# Nanobody variants against an HTH HARE-type domain

The target was an HTH HARE-type domain-containing protein from Clupeocephala.

Target sequence: MKDKQKRKKERTWAEAARMVLENFSDAPMTPKQILHVIQTKGLKEMRGTAPLACLVTMLHSQVRGDRVKNSIFFKLPGRMSLFTLKVL

Starting nanobody, numbered sequentially like the target: EVQLVESGGGLVQPGGSLRLSCAASGFTSGIYYMGWFRQAPGQEREFVALIVPKTGITDYEDSAKGRFTISRDNAKNTVYLQMNSLKPEDTGVYFCAAGVRSRVRIELKLYWGQGTQVTVSS

Folding the sequences together gives this model.
């Protein structure tokens, strides 16, 4: 019991980004904007270097290829890399 | 009832200009983004331009950048697409679109207008 509490499951990048886009945003957001809210609200621990690159990689993996069918993320068209949630 | 009504299309010569308007009405939820798409005969509808009303961020497809300008008149709840230096490949039906997000259901719903024809021909 006590060992499980010391090894709490960490929130994934996808879960943190969902929380931002669902609860802390009223407009589409760039990965930089999403990361800023993750950091200021403490939604995920920053365990390595390059947290923006990790977030960007996760978001693009969710909106390309075979994962698009099951993803909760939607990237707006254009060059700005604006993200929002799609219908679940 | 939610409506998007486009106007301003027409026939112009290459190098000419047109200004499209899209009047939005009946939206009770906040508009998340608005944009313009175009469809040539036998083609898929393609992105042209978008604007995020709350932030003012705009974006364009590559061939429109530098020639087209999207803008919004908050007082009239209207979005405009100023199209300059028009080319024959710009010919098509131009559709206004509005994305609305419901916080209750966590869904993005896209509304479309009826379209306005733009023809660029000698």
């Amino acid at each position: 019991m006590k060992d499980k509490q010391k090894r709490k499951k960490e929130r994934t990048w996808a879960e943190a980004a969902r929380m931002v886009l669902e609860n802390f945003s009223d407009a589409p957001m760039t990965p930089k904007q999403i990361l800023h809210v993750i950091q200021t609200k403490g939604l995920k621990e920053m365990r390595g270097t390059a947290p923006l690159a990790c977030l960007v990689t996760m978001l693009h993996s969710q909106v390309r290829g075979d994962r698009v069918k099951n993803s909760i993320f939607f990237k707006l068209p254009g060059r700005m890399s604006l993200f929002t949630l799609k219908v679940l | 009832e939610v409506q998007l009504v486009e106007s301003g299309g027409g026939l112009v010569q290459p190098g000419g200009s047109l200004r499209l308007s899209c009047a939005a009405s009946g939206f009770t939820s906040g508009i998340y983004y608005m944009g313009w798409f175009r469809q040539a005969p036998g083609q898929e509808r393609e992105f042209v331009a978008l604007i995020v009303p709350k932030t003012g961020i705009t974006d364009y497809e590559d061939s429109a950048k530098g020639r087209f300008t999207i803008s919004r008149d908050n007082a009239k709840n209207t979005v405009y697409l100023q199209m300059n230096s028009l080319k024959p490949e710009d010919t098509g039906v131009y559709f206004c679109a509005a994305g609305v997000r419901s916080r209750v259901r966590i869904e993005l719903k896209l509304y479309w207008g009826q379209g306005t024809q733009v023809t660029v021909s000698s």

All structures and outcomes here came from computed predictions, not from measurements.

## CDR3 and the target's C-terminal end

Looking at G99L with I106R, the predicted binding verdict was favorable. In the binder's CDR3, Gly99 had made no steady contact, whereas Leu99 packed against target Phe74. Arg106 exchanged isoleucine's contacts with target Glu22 and Leu85 for packing and a backbone hydrogen bond with Leu88, and binder Arg101 gained a bond to the target's Leu85 backbone. Either change could have been responsible, and both entered the working design.

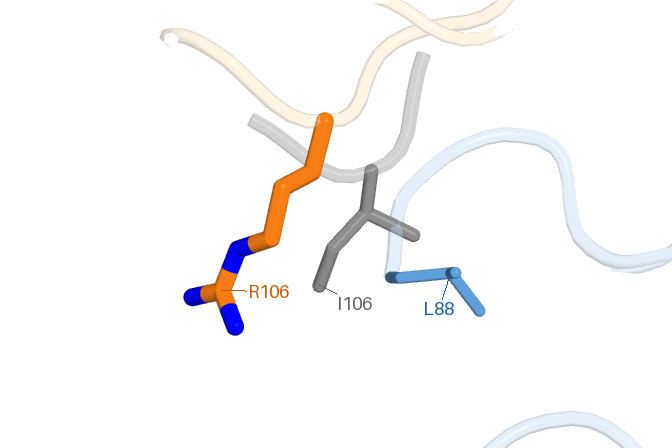
I106R beside target Leu88, overlaid on the new pose, with the old side chain gray, the new orange and the target blue. Each close-up shows one of several predicted models, with close polar atoms joined by dashes; the text goes by what most predictions agree on, which may be fewer bonds.

## CDR1, CDR2 and the target's loops

V52D, D59P and R105K within the binding region were predicted to strongly disfavor binding. No reliable pose emerged. In CDR2, Val52 had rested on target Pro28 and Asp59 had hydrogen-bonded to the backbone of target Arg79 and Met80, while CDR3's Arg105 had only grazed the target. Placing a charge against Pro28 and removing the bonding carboxylate were both plausible costs.

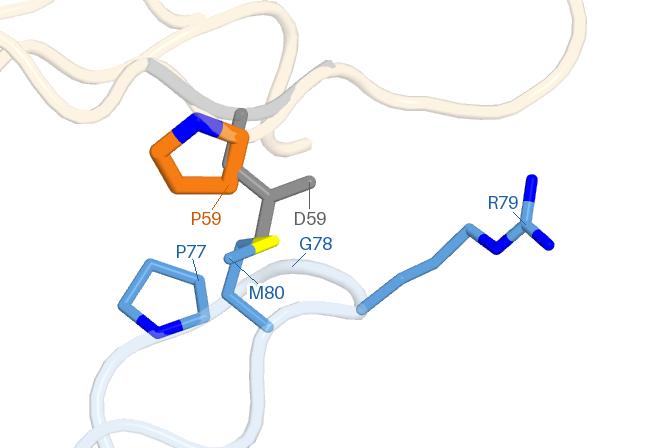
D59P laid onto the earlier pose, beside target Pro77 to Met80.

The expected effect of Y33F, K54A and L99Y was much weaker binding. Phe33 in CDR1 kept target Leu76 but lost Pro77, and Ala54 in CDR2 gave up a salt bridge to target Asp26. Tyr99 still met target Phe74, but binder Arg101 and Arg106 lost hydrogen bonds, perhaps because the larger ring displaced CDR3.

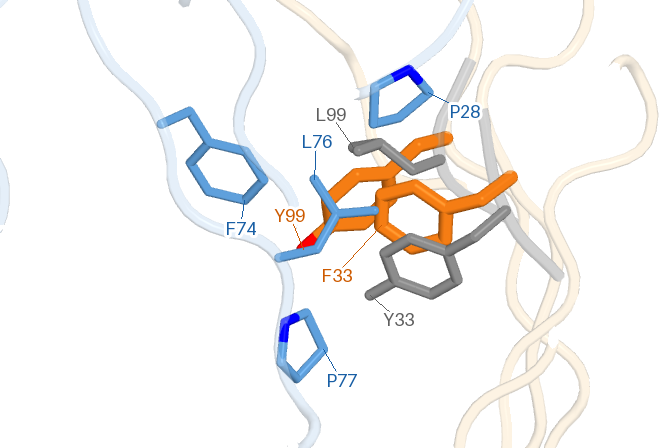
Y33F and L99Y with target Pro28, Phe74, Leu76 and Pro77.

Modelled binding after Y33Q, V52Y and R101H was far worse than that of the working design. The mutant could not be placed confidently. It lacked the ring that had covered target Leu76 and Pro77, added bulk where valine had met Pro28, and lost the arginine that had bonded to target Thr84, Leu85 and Lys86.

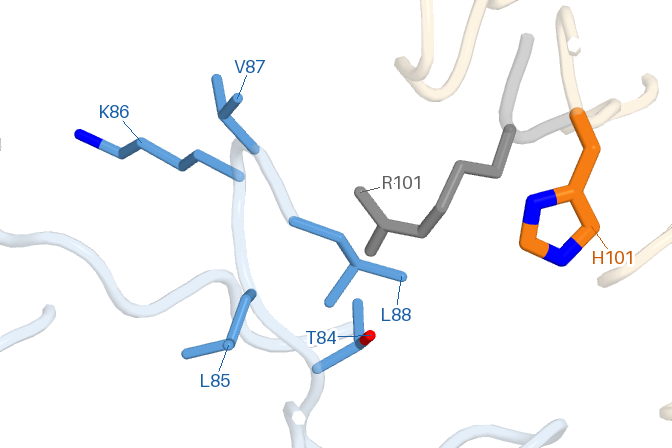
R101H laid onto the earlier pose, beside target Thr84 to Leu88.

With D59A, R101H and R106I, the predicted grip was far looser than before. The pose was uncertain. Alanine could not reproduce Asp59's bonds to the target loop, histidine probably lacked Arg101's reach, and binder position 106 lost the arginine that had lain against target Leu88.

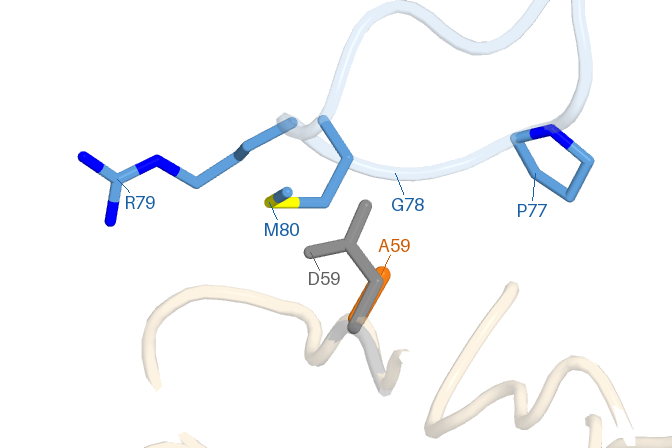
D59A laid onto the earlier pose, beside target Pro77 to Met80.

Y33F, D59I and L99V improved computed binding. The pose shifted, and Ile59 traded aspartate's backbone bonds for nonpolar contact with target Pro28 and Leu82. Phe33 met target Pro28 and Leu76, while the shorter Val99 no longer reached Phe74. New hydrogen bonds, from binder Tyr32 to target Thr84 and from framework Glu46 to the target's Arg79 backbone, may have compensated. This mutant became the working design.

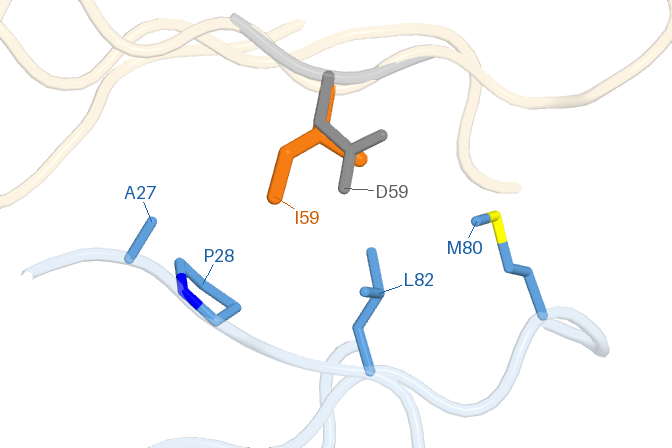
D59I overlaid on the new pose, with target Ala27, Pro28, Met80 and Leu82.

## The surface around target Pro28 and Thr84

For I59Y, R101I and R106Q, the predicted verdict was strongly unfavorable. No dependable complex was obtained. Tyrosine may have been too large for Ile59's place against target Pro28 and Leu82, and an isoleucine side chain could not replace Arg101's hydrogen bonds. The arginine that had touched target Val87 was also gone.

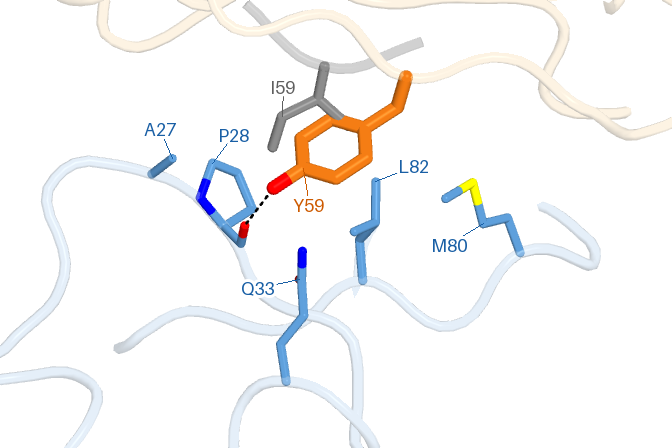
I59Y with target Ala27, Pro28, Gln33, Met80 and Leu82.

Y32I, F33Y and V104R had a roughly neutral influence on modelled binding. Binder Ile32 and Arg101 no longer bonded to target Thr84, but Tyr33, with its added hydroxyl, now did, possibly offsetting the loss. Binder position 104 made no steady contact as either residue. The changes were not kept.

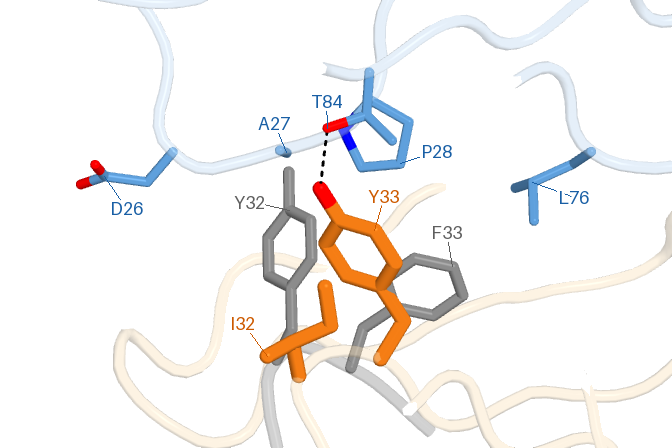
F33Y and Y32I with target Asp26 to Pro28, Leu76 and Thr84.

The expected effect of Y32I with V99L was that binding became much weaker. Leu99 reached target Phe74, but Ile32 made no steady contact, Arg101 lost its bonds to target Thr84 and Leu85, and Arg106 left target Val87. Unlike the preceding mutant, this one had no Tyr33 hydroxyl to engage Thr84, which may explain the difference.

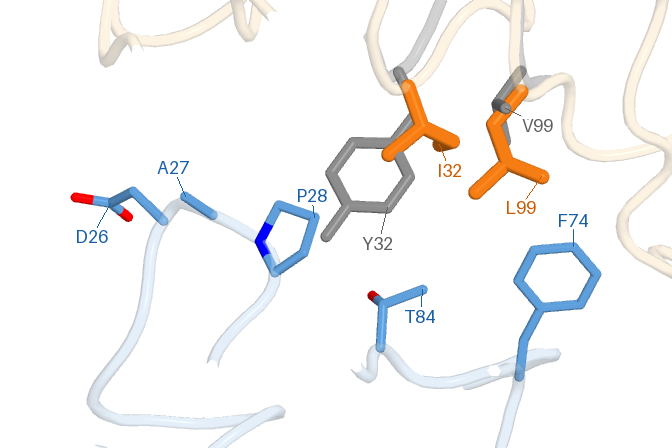
Y32I and V99L with target Asp26 to Pro28, Phe74 and Thr84.

Predicted binding after F33N, R101H and R106H fell far below that of the working design. No convincing pose was found. Small, polar asparagine was probably a poor substitute for phenylalanine against target Pro28 and Leu76, and both histidines offered less length and charge than the arginines that had lined the target's C-terminal end.

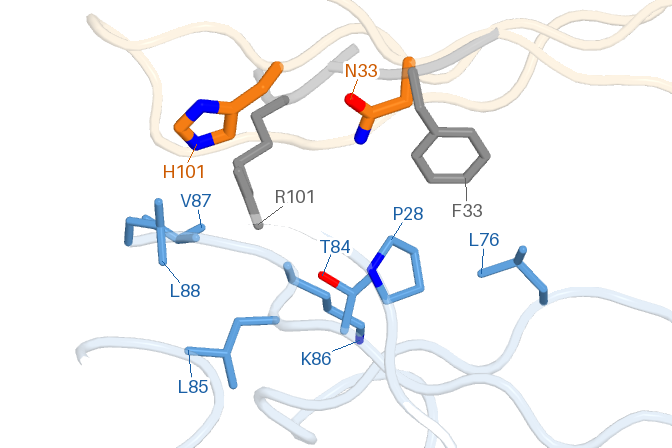
R101H and F33N laid onto the earlier pose, with target Pro28, Leu76 and Thr84 to Leu88.

The mutant carrying Y32R, F33K and L108I had a much looser computed grip. Its placement was unresolved. Two positive charges replaced the CDR1 rings that had covered target Thr84, Pro28 and Leu76, a largely nonpolar surface. Isoleucine's different branching may also have disturbed the fit of CDR3 against target Phe74 and Lys86.

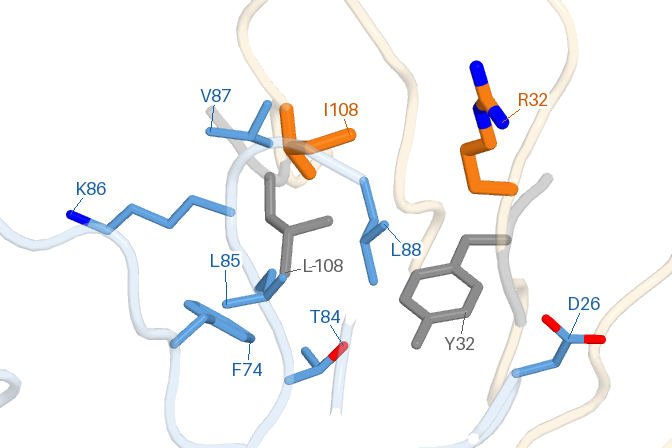
L108I and Y32R with target Asp26, Phe74 and Thr84 to Leu88.

## The target's Pro77–Met80 loop and neighboring strands

I59D with L110E weakened predicted binding. In a different pose, Asp59 left target Pro28 and Leu82 and bonded to the Arg79 and Met80 backbone. Glu110 in CDR3 lost leucine's contact with target Pro77, so the recovered bonds apparently did not repay the lost nonpolar packing.

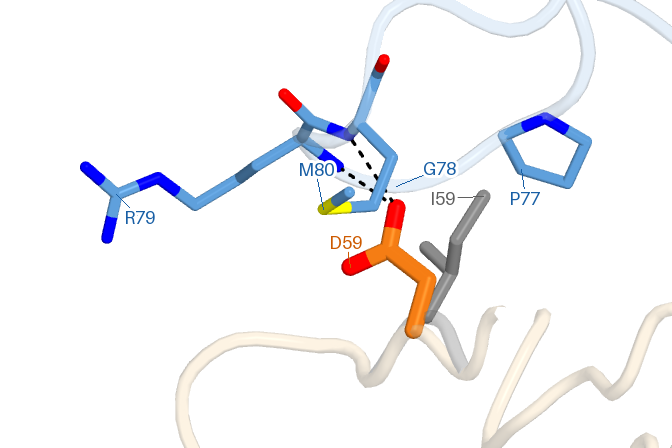
I59D overlaid on this mutant's pose, with target Pro77 to Met80.

Looking at M34Y, I59D and R101L, the computed verdict was strongly unfavorable. The pose shifted and Asp59 again bonded to the target loop, while framework Phe37 and Glu46 lost contacts there. Leu101 still touched target Leu88 but lacked arginine's bonds to Thr84 and Leu85, a likely cost. CDR1 position 34 made no steady contact before or after, so any effect there was presumably indirect.

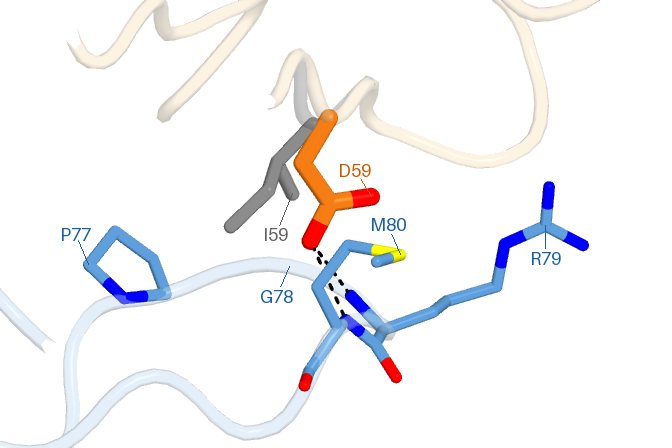
I59D beside target Pro77 to Met80, with the old binder laid onto the new pose.

F33Y, R101M and L108E were predicted to disfavor binding heavily. No trustworthy pose resulted. Tyr33 added only a hydroxyl, but methionine removed Arg101's hydrogen-bonding group, and glutamate brought a probably unwelcome charge to where Leu108 had met target Phe74.

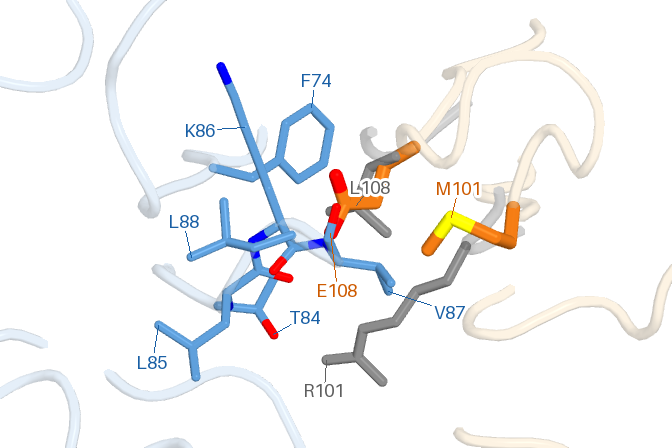
R101M and L108E with target Phe74 and Thr84 to Leu88.

The expected effect of Y32I, F33Y and I59D was stronger binding. As the pose shifted, binder position 32 moved from target Thr84 to Pro28, Tyr33 covered target Leu76 and Pro77, and Asp59 bonded to the target's Arg79 and Met80 backbone. Binder Phe47 and Leu50 added packing along the same loop. Each change had appeared in mutants that brought no gain, suggesting that their value depended on the surrounding residues. All three joined the working design.

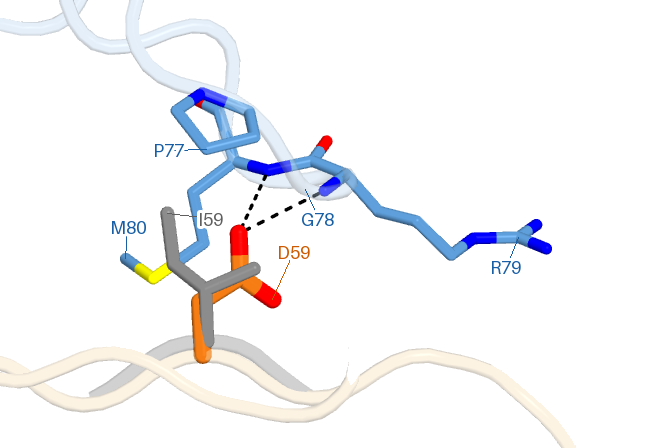
I59D overlaid on the new pose, with target Pro77, Gly78, Arg79 and Met80.

## CDR3 along target Phe74 and Thr84–Leu88

Modelled binding after R105H and L108F was far poorer than that of the working design. The mutant had no well-defined pose. Arg105 had merely brushed target Val87, whereas Leu108 had packed against target Phe74 and Lys86 and paired with the latter's backbone. Crowding by Phe108 was therefore the likelier cause, though it was not tested alone.

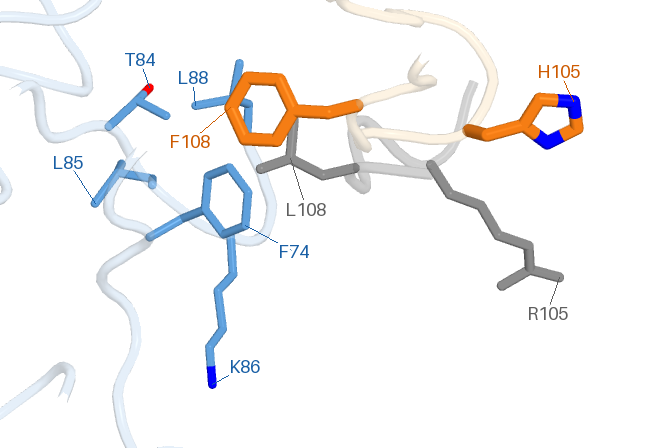
L108F and R105H with target Phe74, Thr84, Leu85, Lys86 and Leu88.

With R101Y and R106L, the predicted grip was much looser than before. Tyr101 retained contact with target Leu88 but made no bonds to Thr84 or Leu85. Leu106 only skimmed the target and lost the backbone bond to Leu88. Packing alone seemed insufficient to hold this segment.

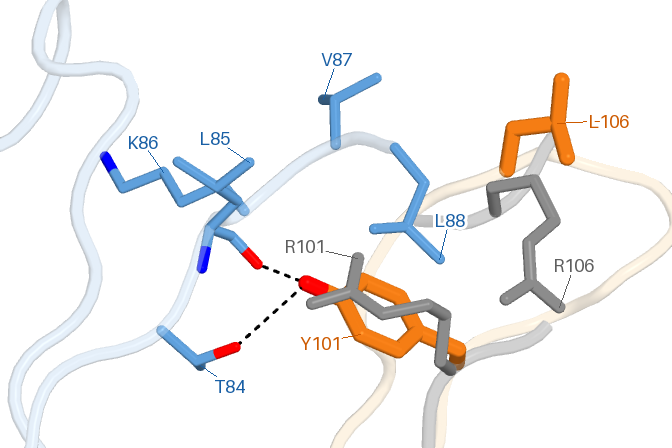
R101Y and R106L with target Thr84 to Leu88.

## The whole interface

The best design was the working design produced by Y32I, F33Y and I59D. It differed from the start by Y32I, G99V and I106R, had a confidently modelled interface, and was predicted to bind far better.

Final sequence: EVQLVESGGGLVQPGGSLRLSCAASGFTSGIIYMGWFRQAPGQEREFVALIVPKTGITDYEDSAKGRFTISRDNAKNTVYLQMNSLKPEDTGVYFCAAVVRSRVRRELKLYWGQGTQVTVSS

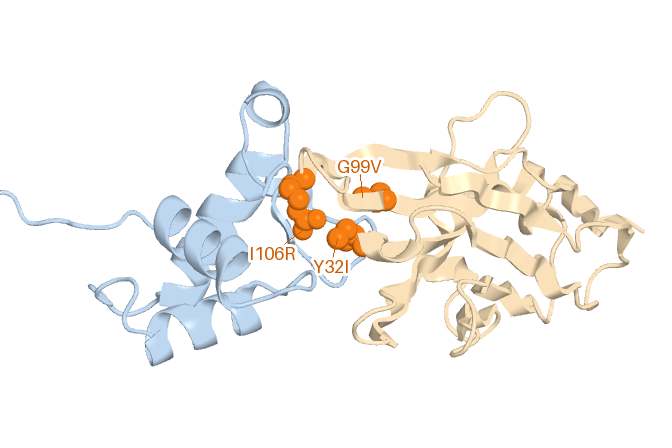
The final complex, with the target pale blue, the binder pale orange and side chains that differ from the start as orange spheres.

The predictions favored a binder that held both the target's Leu76–Met80 loop and its C-terminal end. At the loop, this meant aromatic or aliphatic packing from binder Tyr33, Phe37, Phe47 and Leu50, backbone bonds from Asp59, and a salt bridge from Asp62 to target Arg79. Isoleucine also served at position 59, in a shifted pose. At the C-terminal end, the predictions favored long, hydrogen-bonding Arg101 together with Arg106. Modest aliphatic side chains suited the remaining patches: binder Ile32 and Val52 on target Pro28, and binder Val99 and Leu108 on target Phe74.

The predictions disfavored every mutant that replaced binder Arg101, Leu108 or Val52, or removed the ring at position 33. Those changes always came with others, so their individual costs remained inferences.